# Replacements in an antibody Fv against acylphosphatase

The target is acylphosphatase from Alphaproteobacteria: MIKKTSIKIVHIFITGRVQGVSYRWWFQKEAEKKKIIGWVRNRTSNRVEAEIAGDESNINEMIKNCKSGPLLAEVENVVINSVDQLTQVNKNIKGIKILETI

The starting Fv, with VH and VL each numbered sequentially: VH: EVQLVQSGAEVKKPGESLKISCKGSGYSITEDVIGWVRQMPGKGLEWMGYILPYISDARYSEKFKVQVTISADKSISTAYLQWSSLKASDTAMYYCARIEDGPGGSYELDVWGQGTLVTVSS VL: DIVMTQTPLSLSVTPGQPASISCRSSQSLVDSNGDTYLHWYLQKPGQSPQLLIYEVSNRFSGVPDRFSGSGSGTDFTLKISRVEAEDVGVYYCMQSMYKLATFGQGTKVEIK

Structure prediction before any mutation:
């Protein structure tokens, strides 16, 4: 029995009313439930930026959930900047890191 | 220590304008939510509205939507509550309070200002 | 509009005795993730309100363990296991799910 290893990496920007509404902390919690790893941060251009890796179905579901976000968020768009595939994920990476605003 | 420091008490007459302030001390309010709460003499707490200072997005409860303006100046870590024409019924204590942009995400008001008493009388 | 109803509106308690305050919302405060948006505040005489309990049952930093919160959906309770003199003031529940905020009417707690 051969398991399909569909590790998908996406780099995304989330636009709209997404800063100051606990979006990054919601993002971290949601992504970790789906065993997704990576990072999320605010950008000074009024966006949330993330790069995340995980099982393809979980990544697709995460992107769908990002269109709603937490209760105070009013998401305008979720922009997929790039998509890649991996055969193996670095085992030392755990969870979602919240990076400094740039 | 994180504090919200409000401007001092005001005694005004009907028809006058007023702008009261709420300044972050020990931190910047820029990435948080700042809410405003009214307490009329001897009454309970009423939610007036809030602002997201980073993007200058203010939202109001329906009762207060045309009566006040909520604004912020993020360069000096200060939020404002403003009336263009005060009425005697505006006599109240006004609090600012913050919702931290952080863990939890349940939007509790964890830090409160000391309050600004506004008295409007003829 | 959501309505937050507290009972009783006034409570007179002998020191060392328990106290219990109910808060009921007109709509569920539970989101699709199971998180509940109900908080409790205490306003002591002459002071600003202060956060006491967040998200139903979590005590805020520095809050004594004689305070406990419970409930689900629309019905919530704040309990003080042994009321002390410094516990006097007005207690408010608050929902933060709909139009950000609505407070209950307040429950005044006094020592008799």
């Amino acid at each position: 029995m051969i398991k399909k290893t569909s590790i998908k990496i996406v780099h995304i920007f989330i636009t709209g009313r997404v800063q100051g509404v606990s979006y990054r902390w919601w993002f971290q919690k949601e992504a970790e439930k789906k065993k997704i790893i990576g990072w999320v941060r605010n950008r000074t251009s009024n966006r949330v930026e993330a790069e995340i890796a995980g099982d393809e179905s979980n990544i697709n579901e995460m992107i769908k959930n990002c269109k709603s976000g937490p209760l105070l968020a009013e998401v305008e768009n979720v922009v997929i900047n790039s998509v890649d595939q991996l055969t193996q994920v670095n085992k030392n990476i755990k969870g979602i890191k919240i990076l400094e605003t740039i | 220590e994180v504090q919200l420091v409000q401007s001092g008490a005001e005694v005004k007459k009907p028809g006058e304008s007023l702008k009261i302030s709420c300044k972050g001390s020990g931190y910047s309010i820029t990435e948080d939510v700042i809410g405003w709460v009214r307490q009329m003499p001897g009454k309970g707490l009423e939610w007036m509205g809030y602002i997201l200072p980073y993007i200058s997005d203010a939202r109001y409860s329906e009762k207060f939507k045309v009566q006040v303006t909520i604004s912020a100046d993020k360069s000096i870590s200060t939020a404002y509550l403003q009336w263009s024409s005060l009425k005697a019924s505006d006599t109240a204590m006004y609090y600012c309070a913050r919702i931290e942009d952080g863990p939890g995400g349940s939007y509790e008001l964890d830090v409160w200002g000391q309050g600004t008493l506004v008295t409007v009388s003829s | 509009d959501i309505v937050m109803t507290q009972t009783p509106l006034s409570l007179s308690v002998t020191p060392g005795q328990p106290a219990s305050i109910s808060c009921r919302s007109s709509q569920s405060l539970v989101d699709s993730n199971g998180d509940t948006y109900l908080h409790w505040y205490l306003q002591k005489p002459g002071q600003s309100p202060q956060l006491l309990i967040y998200e139903v049952s979590n005590r805020f930093s520095g809050v004594p363990d004689r305070f406990s919160g419970s409930g689900s959906g629309t019905d919530f309770t704040l309990k003080i296991s042994r009321v002390e003199a410094e516990d006097v003031g007005v207690y408010y529940c608050m929902q933060s799910m709909y139009k950000l905020a609505t407070f209950g009417q307040g429950t005044k707690v006094e020592i008799k």

All structures and binding outcomes here are computed predictions, and none has been measured.

## 1. VH D101F

VH D101 lies against target G20, hydrogen-bonds to the S22 backbone and forms a salt bridge with R24. What happens when phenylalanine takes its place?

The candidate scores far below the starting design. No reliable complex is modelled, but the large ring may not fit this spot.

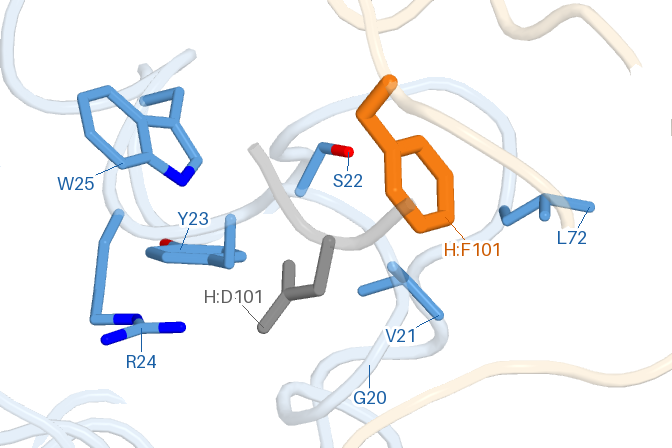
VH D101F, laid onto the earlier pose near target G20, S22 and R24, with the old side chain gray, the new one orange and target residues blue. Dashes in these pictures mark polar contacts in a single prediction; the text follows the consensus of the predictions, so the two can differ.

## 2. VH D57N/G102P and VL Y37M

VH D57 pairs with target R17, VH G102 grazes target S22 and W25, and VL Y37 rests on target L71. How does replacing all three fare?

Predicted binding is greatly reduced, and the pose is uncertain. Lost charge, a stiffer loop or lost aromatic packing could each be responsible.

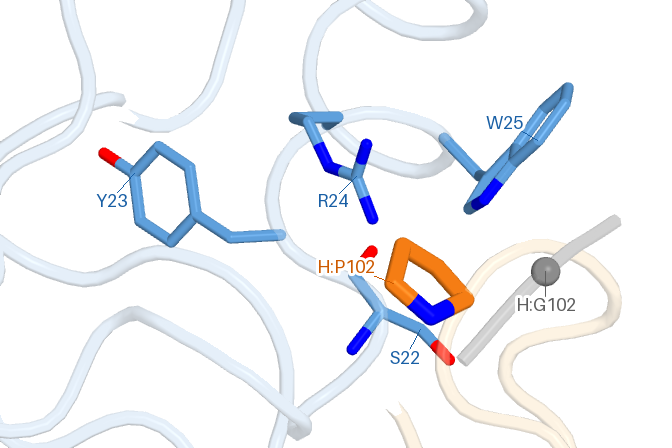
VH G102P, superimposed on the earlier pose beside target S22 and W25.

## 3. VH G102N

VH G102 only brushes target S22 and W25. What does asparagine do here?

It gives a predicted loss, with no dependable pose. The CDR-H3 loop may need glycine's small size or backbone freedom.

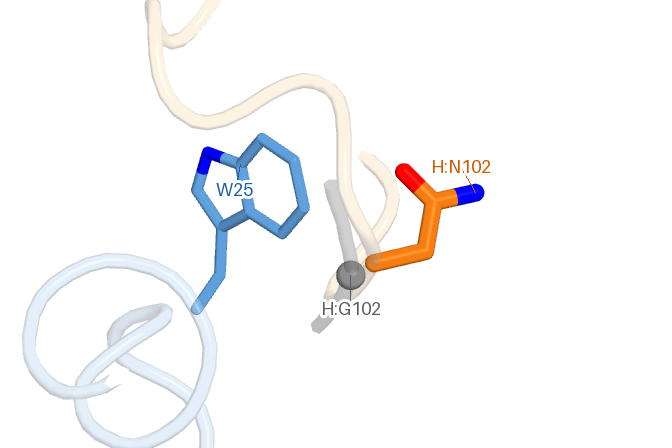
VH G102N beside target W25.

## 4. VH P103L/Y107E and VL D35A

VH P103 sits against target W25, and VL D35 pairs with target K29. VH Y107 covers target L71 and L72 and hydrogen-bonds to the V21 and L72 backbone. What follows from changing them together?

This candidate is predicted to bind far more weakly and cannot be placed with confidence. A charged glutamate beside the target's leucines is a plausible cost, though no replacement is isolated.

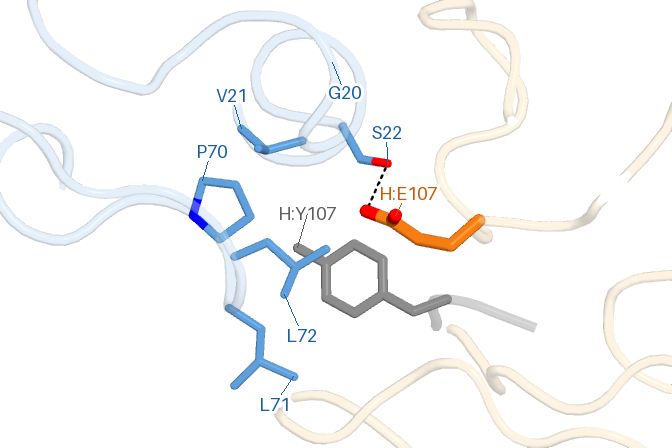
VH Y107E near target V21, L71 and L72.

## 5. VH G105L

VH G105, in CDR-H3, makes only glancing contact with target S22. How does leucine compare?

It brings a large predicted gain, and the candidate becomes the working design. VH L105 nestles against W25 and W26 on a target helix, and the VH P103 backbone gains a hydrogen bond to target K29. Covering the tryptophans with a nonpolar side chain probably outweighs the loss of the VL N33 hydrogen bond to target K33 and the VL D35 salt bridge to target K29.

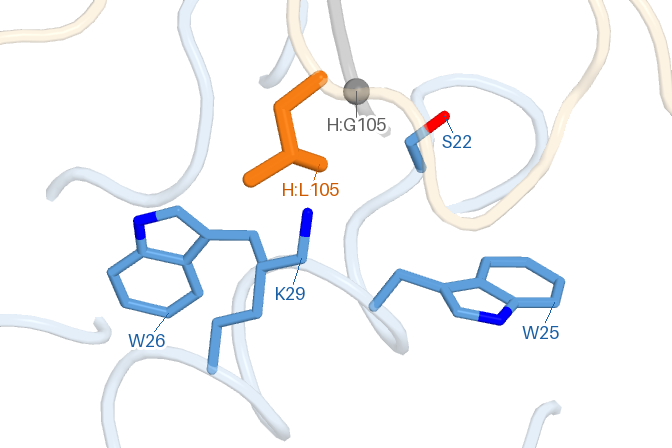
VH G105L with target S22, W25, W26 and K29.

## 6. VH D101N

VH D101 still meets target G20, the S22 backbone and R24. What if it keeps its shape but loses its charge?

Predicted binding is essentially unchanged, and aspartate stays. VH N101 lacks the salt bridge but touches target G20 and W25 and hydrogen-bonds to both backbone and side chain of S22. Elsewhere, contacts to target V21 and K29 drop out. The R24 salt bridge appears dispensable.

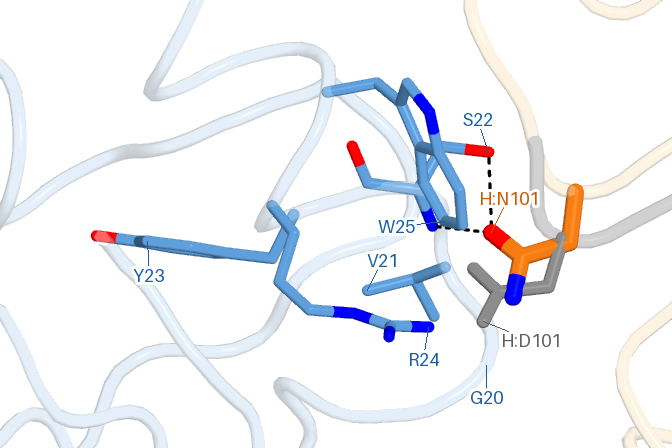
VH D101N among target G20, S22, R24 and W25.

## 7. VH G102S

The VH G102 backbone now hydrogen-bonds to target S22. What comes of adding a small side chain?

The candidate scores below the working design. Serine keeps that bond, and VH D101 gains one to target S22 while losing touch with G20. The VH P103 bond to target K29 also goes. As with asparagine, a side chain here may disturb the loop's shape.

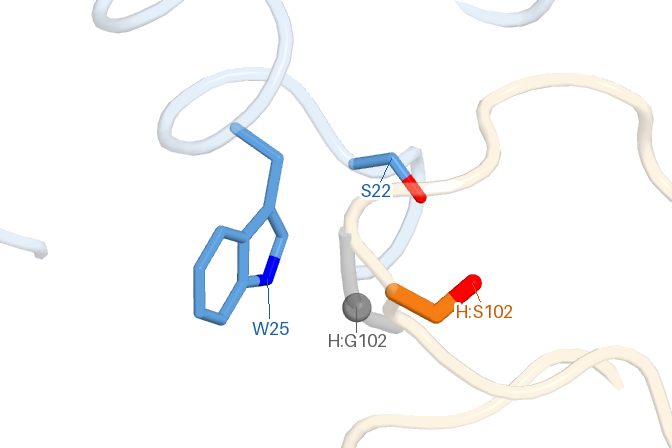
VH G102S beside target S22 and W25.

## 8. VH Y107F

VH Y107 lies over target L71 and L72 and hydrogen-bonds to the V21 and L72 backbone. What does removing its hydroxyl do?

Predicted binding is reduced. The ring still meets both leucines, but its hydrogen bonds disappear, which is the likely cost. The VH P103 bond to target K29 is also lost, while the VH E100 backbone gains one to target S22.

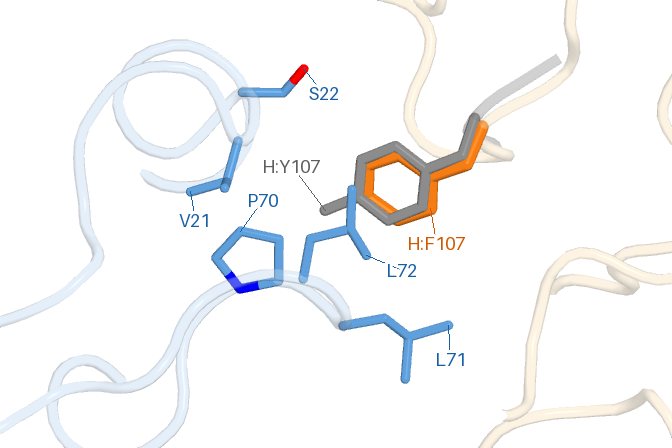
VH Y107F with target V21, L71 and L72.

## 9. VH L52D

VH L52, in CDR-H2, leans on target R17 and V21. How does aspartate fare beside this arginine?

The predicted loss is large, and no trustworthy pose emerges. Despite the nearby positive charge, the position probably needs nonpolar packing, and burying a carboxylate is costly.

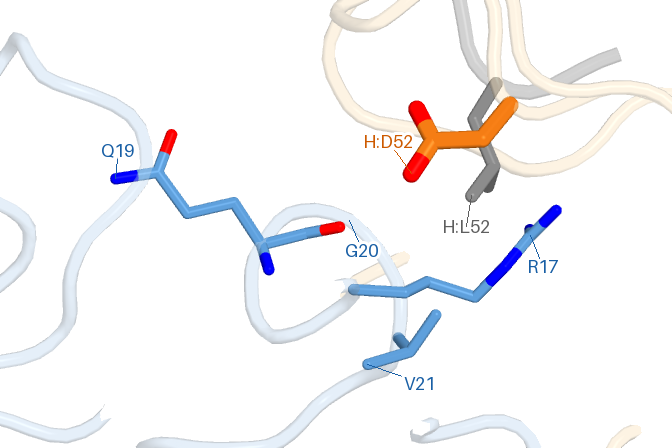
VH L52D near target R17 and V21.

## 10. VH Y50D/D57Q/Y107F

Target R17 receives packing and a hydrogen bond from VH Y50 and a salt bridge from VH D57. VH Y107 engages target V21, L71 and L72. Where does this combination land?

It scores far below the working design, without a settled pose. VH Y107F is unfavorable alone, and removing R17's partners plausibly adds to the cost.

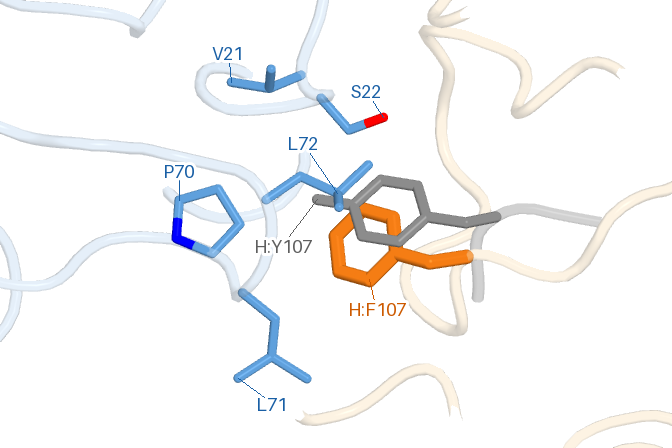
VH Y107F beside target V21, P70, L71 and L72.

## 11. VH D101N/Y107N and VL N33D

VH D101 contacts target G20, S22 and R24, VH Y107 contacts target V21, L71 and L72, and VL N33 skims target E30 and K33. What is the net effect of replacing them?

The candidate scores about level and is not carried forward. VH N101 holds target G20 and S22, VH N107 touches only target L72, and VL D33 sits near the like-charged target E30. Target K29 regains its salt bridge with VL D35 and loses its bond to VH P103. These contacts do not explain why losing the tyrosine is tolerated here.

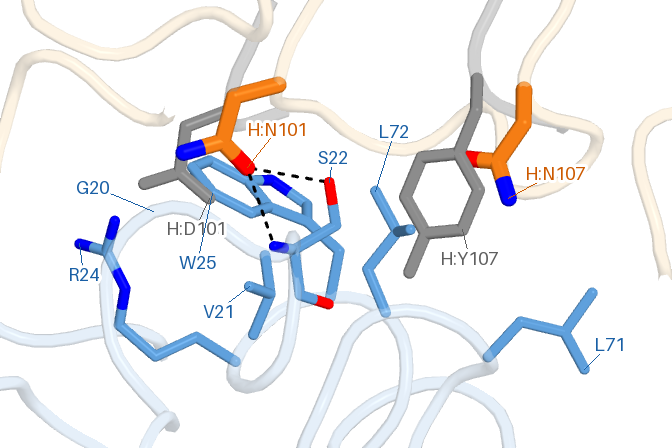
VH D101N/Y107N with target G20, S22, R24, L71 and L72.

## 12. VH R59D/D101S/G102W

VH R59 pairs with target E74, close to the like-charged R17. VH D101 meets target G20, S22 and R24, and the VH G102 backbone bonds to target S22. How do these replacements score?

Binding is predicted to be much weaker, with no convincing pose. Tryptophan is a suspect, given the other results at VH 102, but so is a negative charge facing target E74.

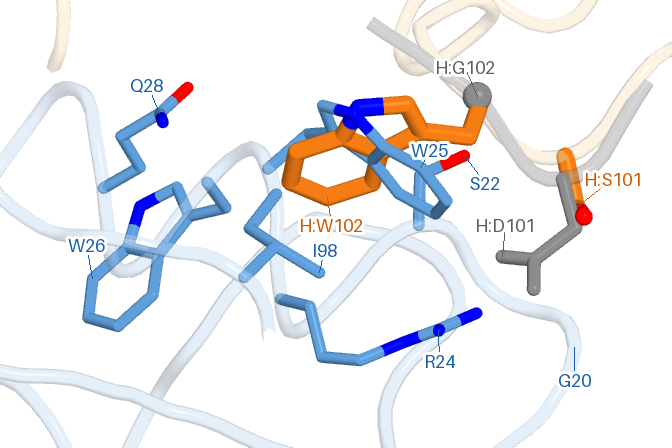
VH D101S/G102W, laid onto the earlier pose near target S22, R24 and W25.

## 13. VH D101G

What if VH D101, the partner of target G20, S22 and R24, loses its side chain altogether?

Predicted binding holds roughly steady, and the working design stands. Glycine scarcely reaches target S22, and VH L52 and Y107 lose their contacts with target V21. Since asparagine is also tolerated, the phenylalanine result probably reflects bulk, although it comes from the starting design.

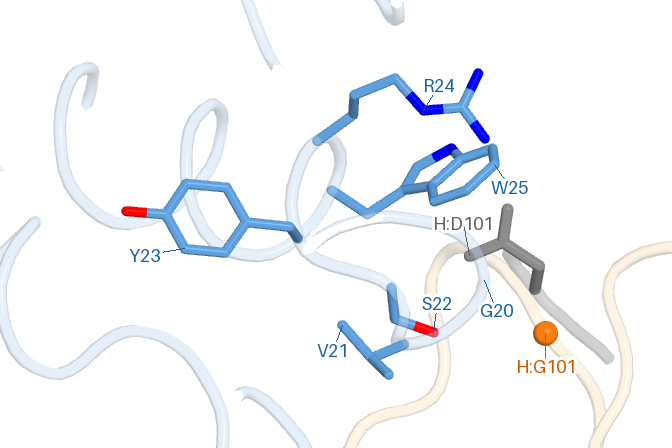
VH D101G near target G20, S22 and R24.

## 14. VH Y54K

VH Y54, in CDR-H2, rests against target Q19. What does lysine make of this position?

The candidate is predicted to bind more tightly and becomes the working design. VH K54 hydrogen-bonds to target Q19, while target K29 trades its bond to VH P103 for a salt bridge with VL D35. A flexible hydrogen-bond donor may suit the glutamine's amide better than a ring does.

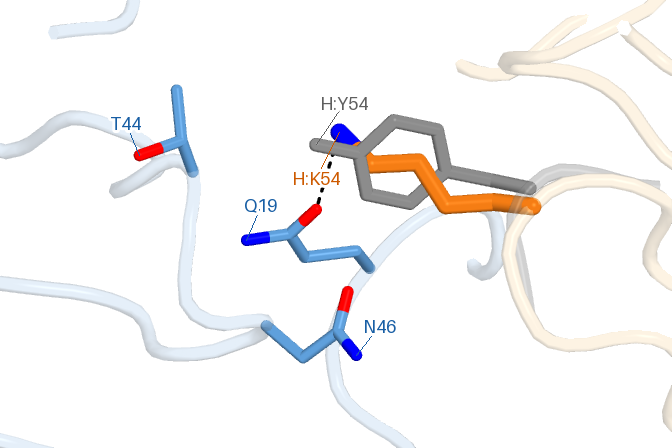
VH Y54K with target Q19, T44 and N46.

## 15. VH Y107F and VL M97F/L100V

VH Y107 covers target L71 and L72 and bonds to their backbone and that of V21. VL M97 touches target L71, and VL L100 touches target L72. How does this nonpolar set compare?

It gives a large predicted loss. Both phenylalanines keep their packing, but the tyrosine's hydrogen bonds vanish and the shorter VL V100 has no lasting contact. These losses seem to outweigh new contacts from VH K54, E100 and L105 to target Q19, S22 and K29, respectively.

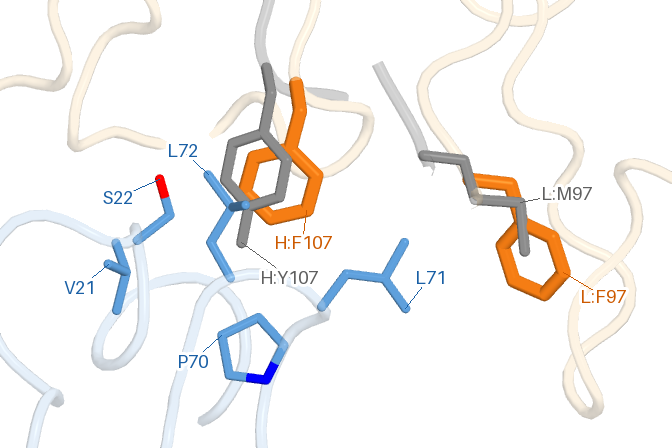
VH Y107F and VL M97F around target V21, L71 and L72.

## 16. VH G104S and VL N33Q/D35I

VH G104 grazes target S22, VL N33 lies at the fringe of target W26, E30 and K33, and VL D35 pairs with target K29. What results from replacing all three?

Predicted binding is improved, and the replacements are kept. VL Q33 presses against target W26 and hydrogen-bonds to it, VH S104 just reaches target K29, and VL I35 has no consistent contact. VH K54 and L105 add packing against target Q19 and K29, respectively. Glutamine's longer reach may help, but no replacement is tested alone.

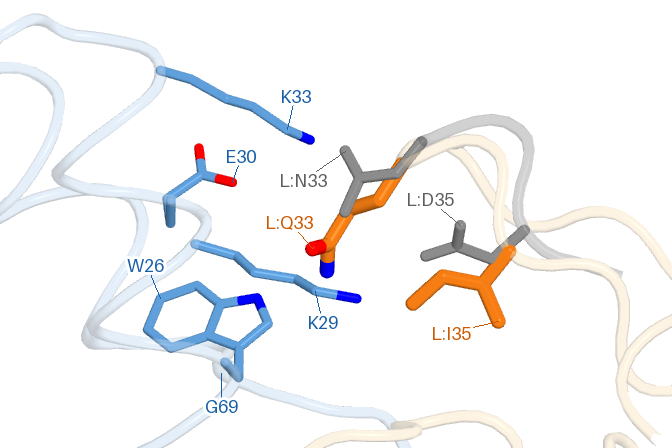
VL N33Q/D35I near target W26, K29, E30 and K33.

## What this target favors

The best design overall carries VH Y54K/G104S/G105L and VL N33Q/D35I. Its interface is modelled with confidence, and it is predicted to bind far more tightly than the start.

Its sequence is: VH: EVQLVQSGAEVKKPGESLKISCKGSGYSITEDVIGWVRQMPGKGLEWMGYILPKISDARYSEKFKVQVTISADKSISTAYLQWSSLKASDTAMYYCARIEDGPSLSYELDVWGQGTLVTVSS VL: DIVMTQTPLSLSVTPGQPASISCRSSQSLVDSQGITYLHWYLQKPGQSPQLLIYEVSNRFSGVPDRFSGSGSGTDFTLKISRVEAEDVGVYYCMQSMYKLATFGQGTKVEIK

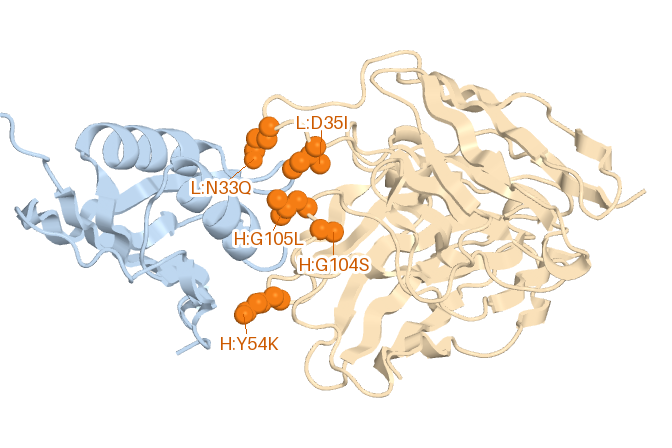
The final complex, with the target pale blue, the binder pale orange and side chains that differ from the start as orange spheres.

The predictions favor a nonpolar side chain, here leucine, at VH 105 against target W25 and W26. They also favor a flexible hydrogen-bond donor at VH 54 for target Q19, and possibly another at VL 33 for target W26. Target R17 is held by aromatic VH Y50, nonpolar VH L52 and acidic VH D57, while VH R59 pairs with target E74. Of these, only VH L52 is tested alone. The target's L71–L72 loop suits VH Y107, with both ring and hydroxyl, alongside packing from VL Y37, M97 and L100.

The salt bridges to target R24 and K29 appear optional. The predictions argue against a bulky ring at VH 101, a side chain at VH 102, a negative charge at VH 52 and phenylalanine at VH 107.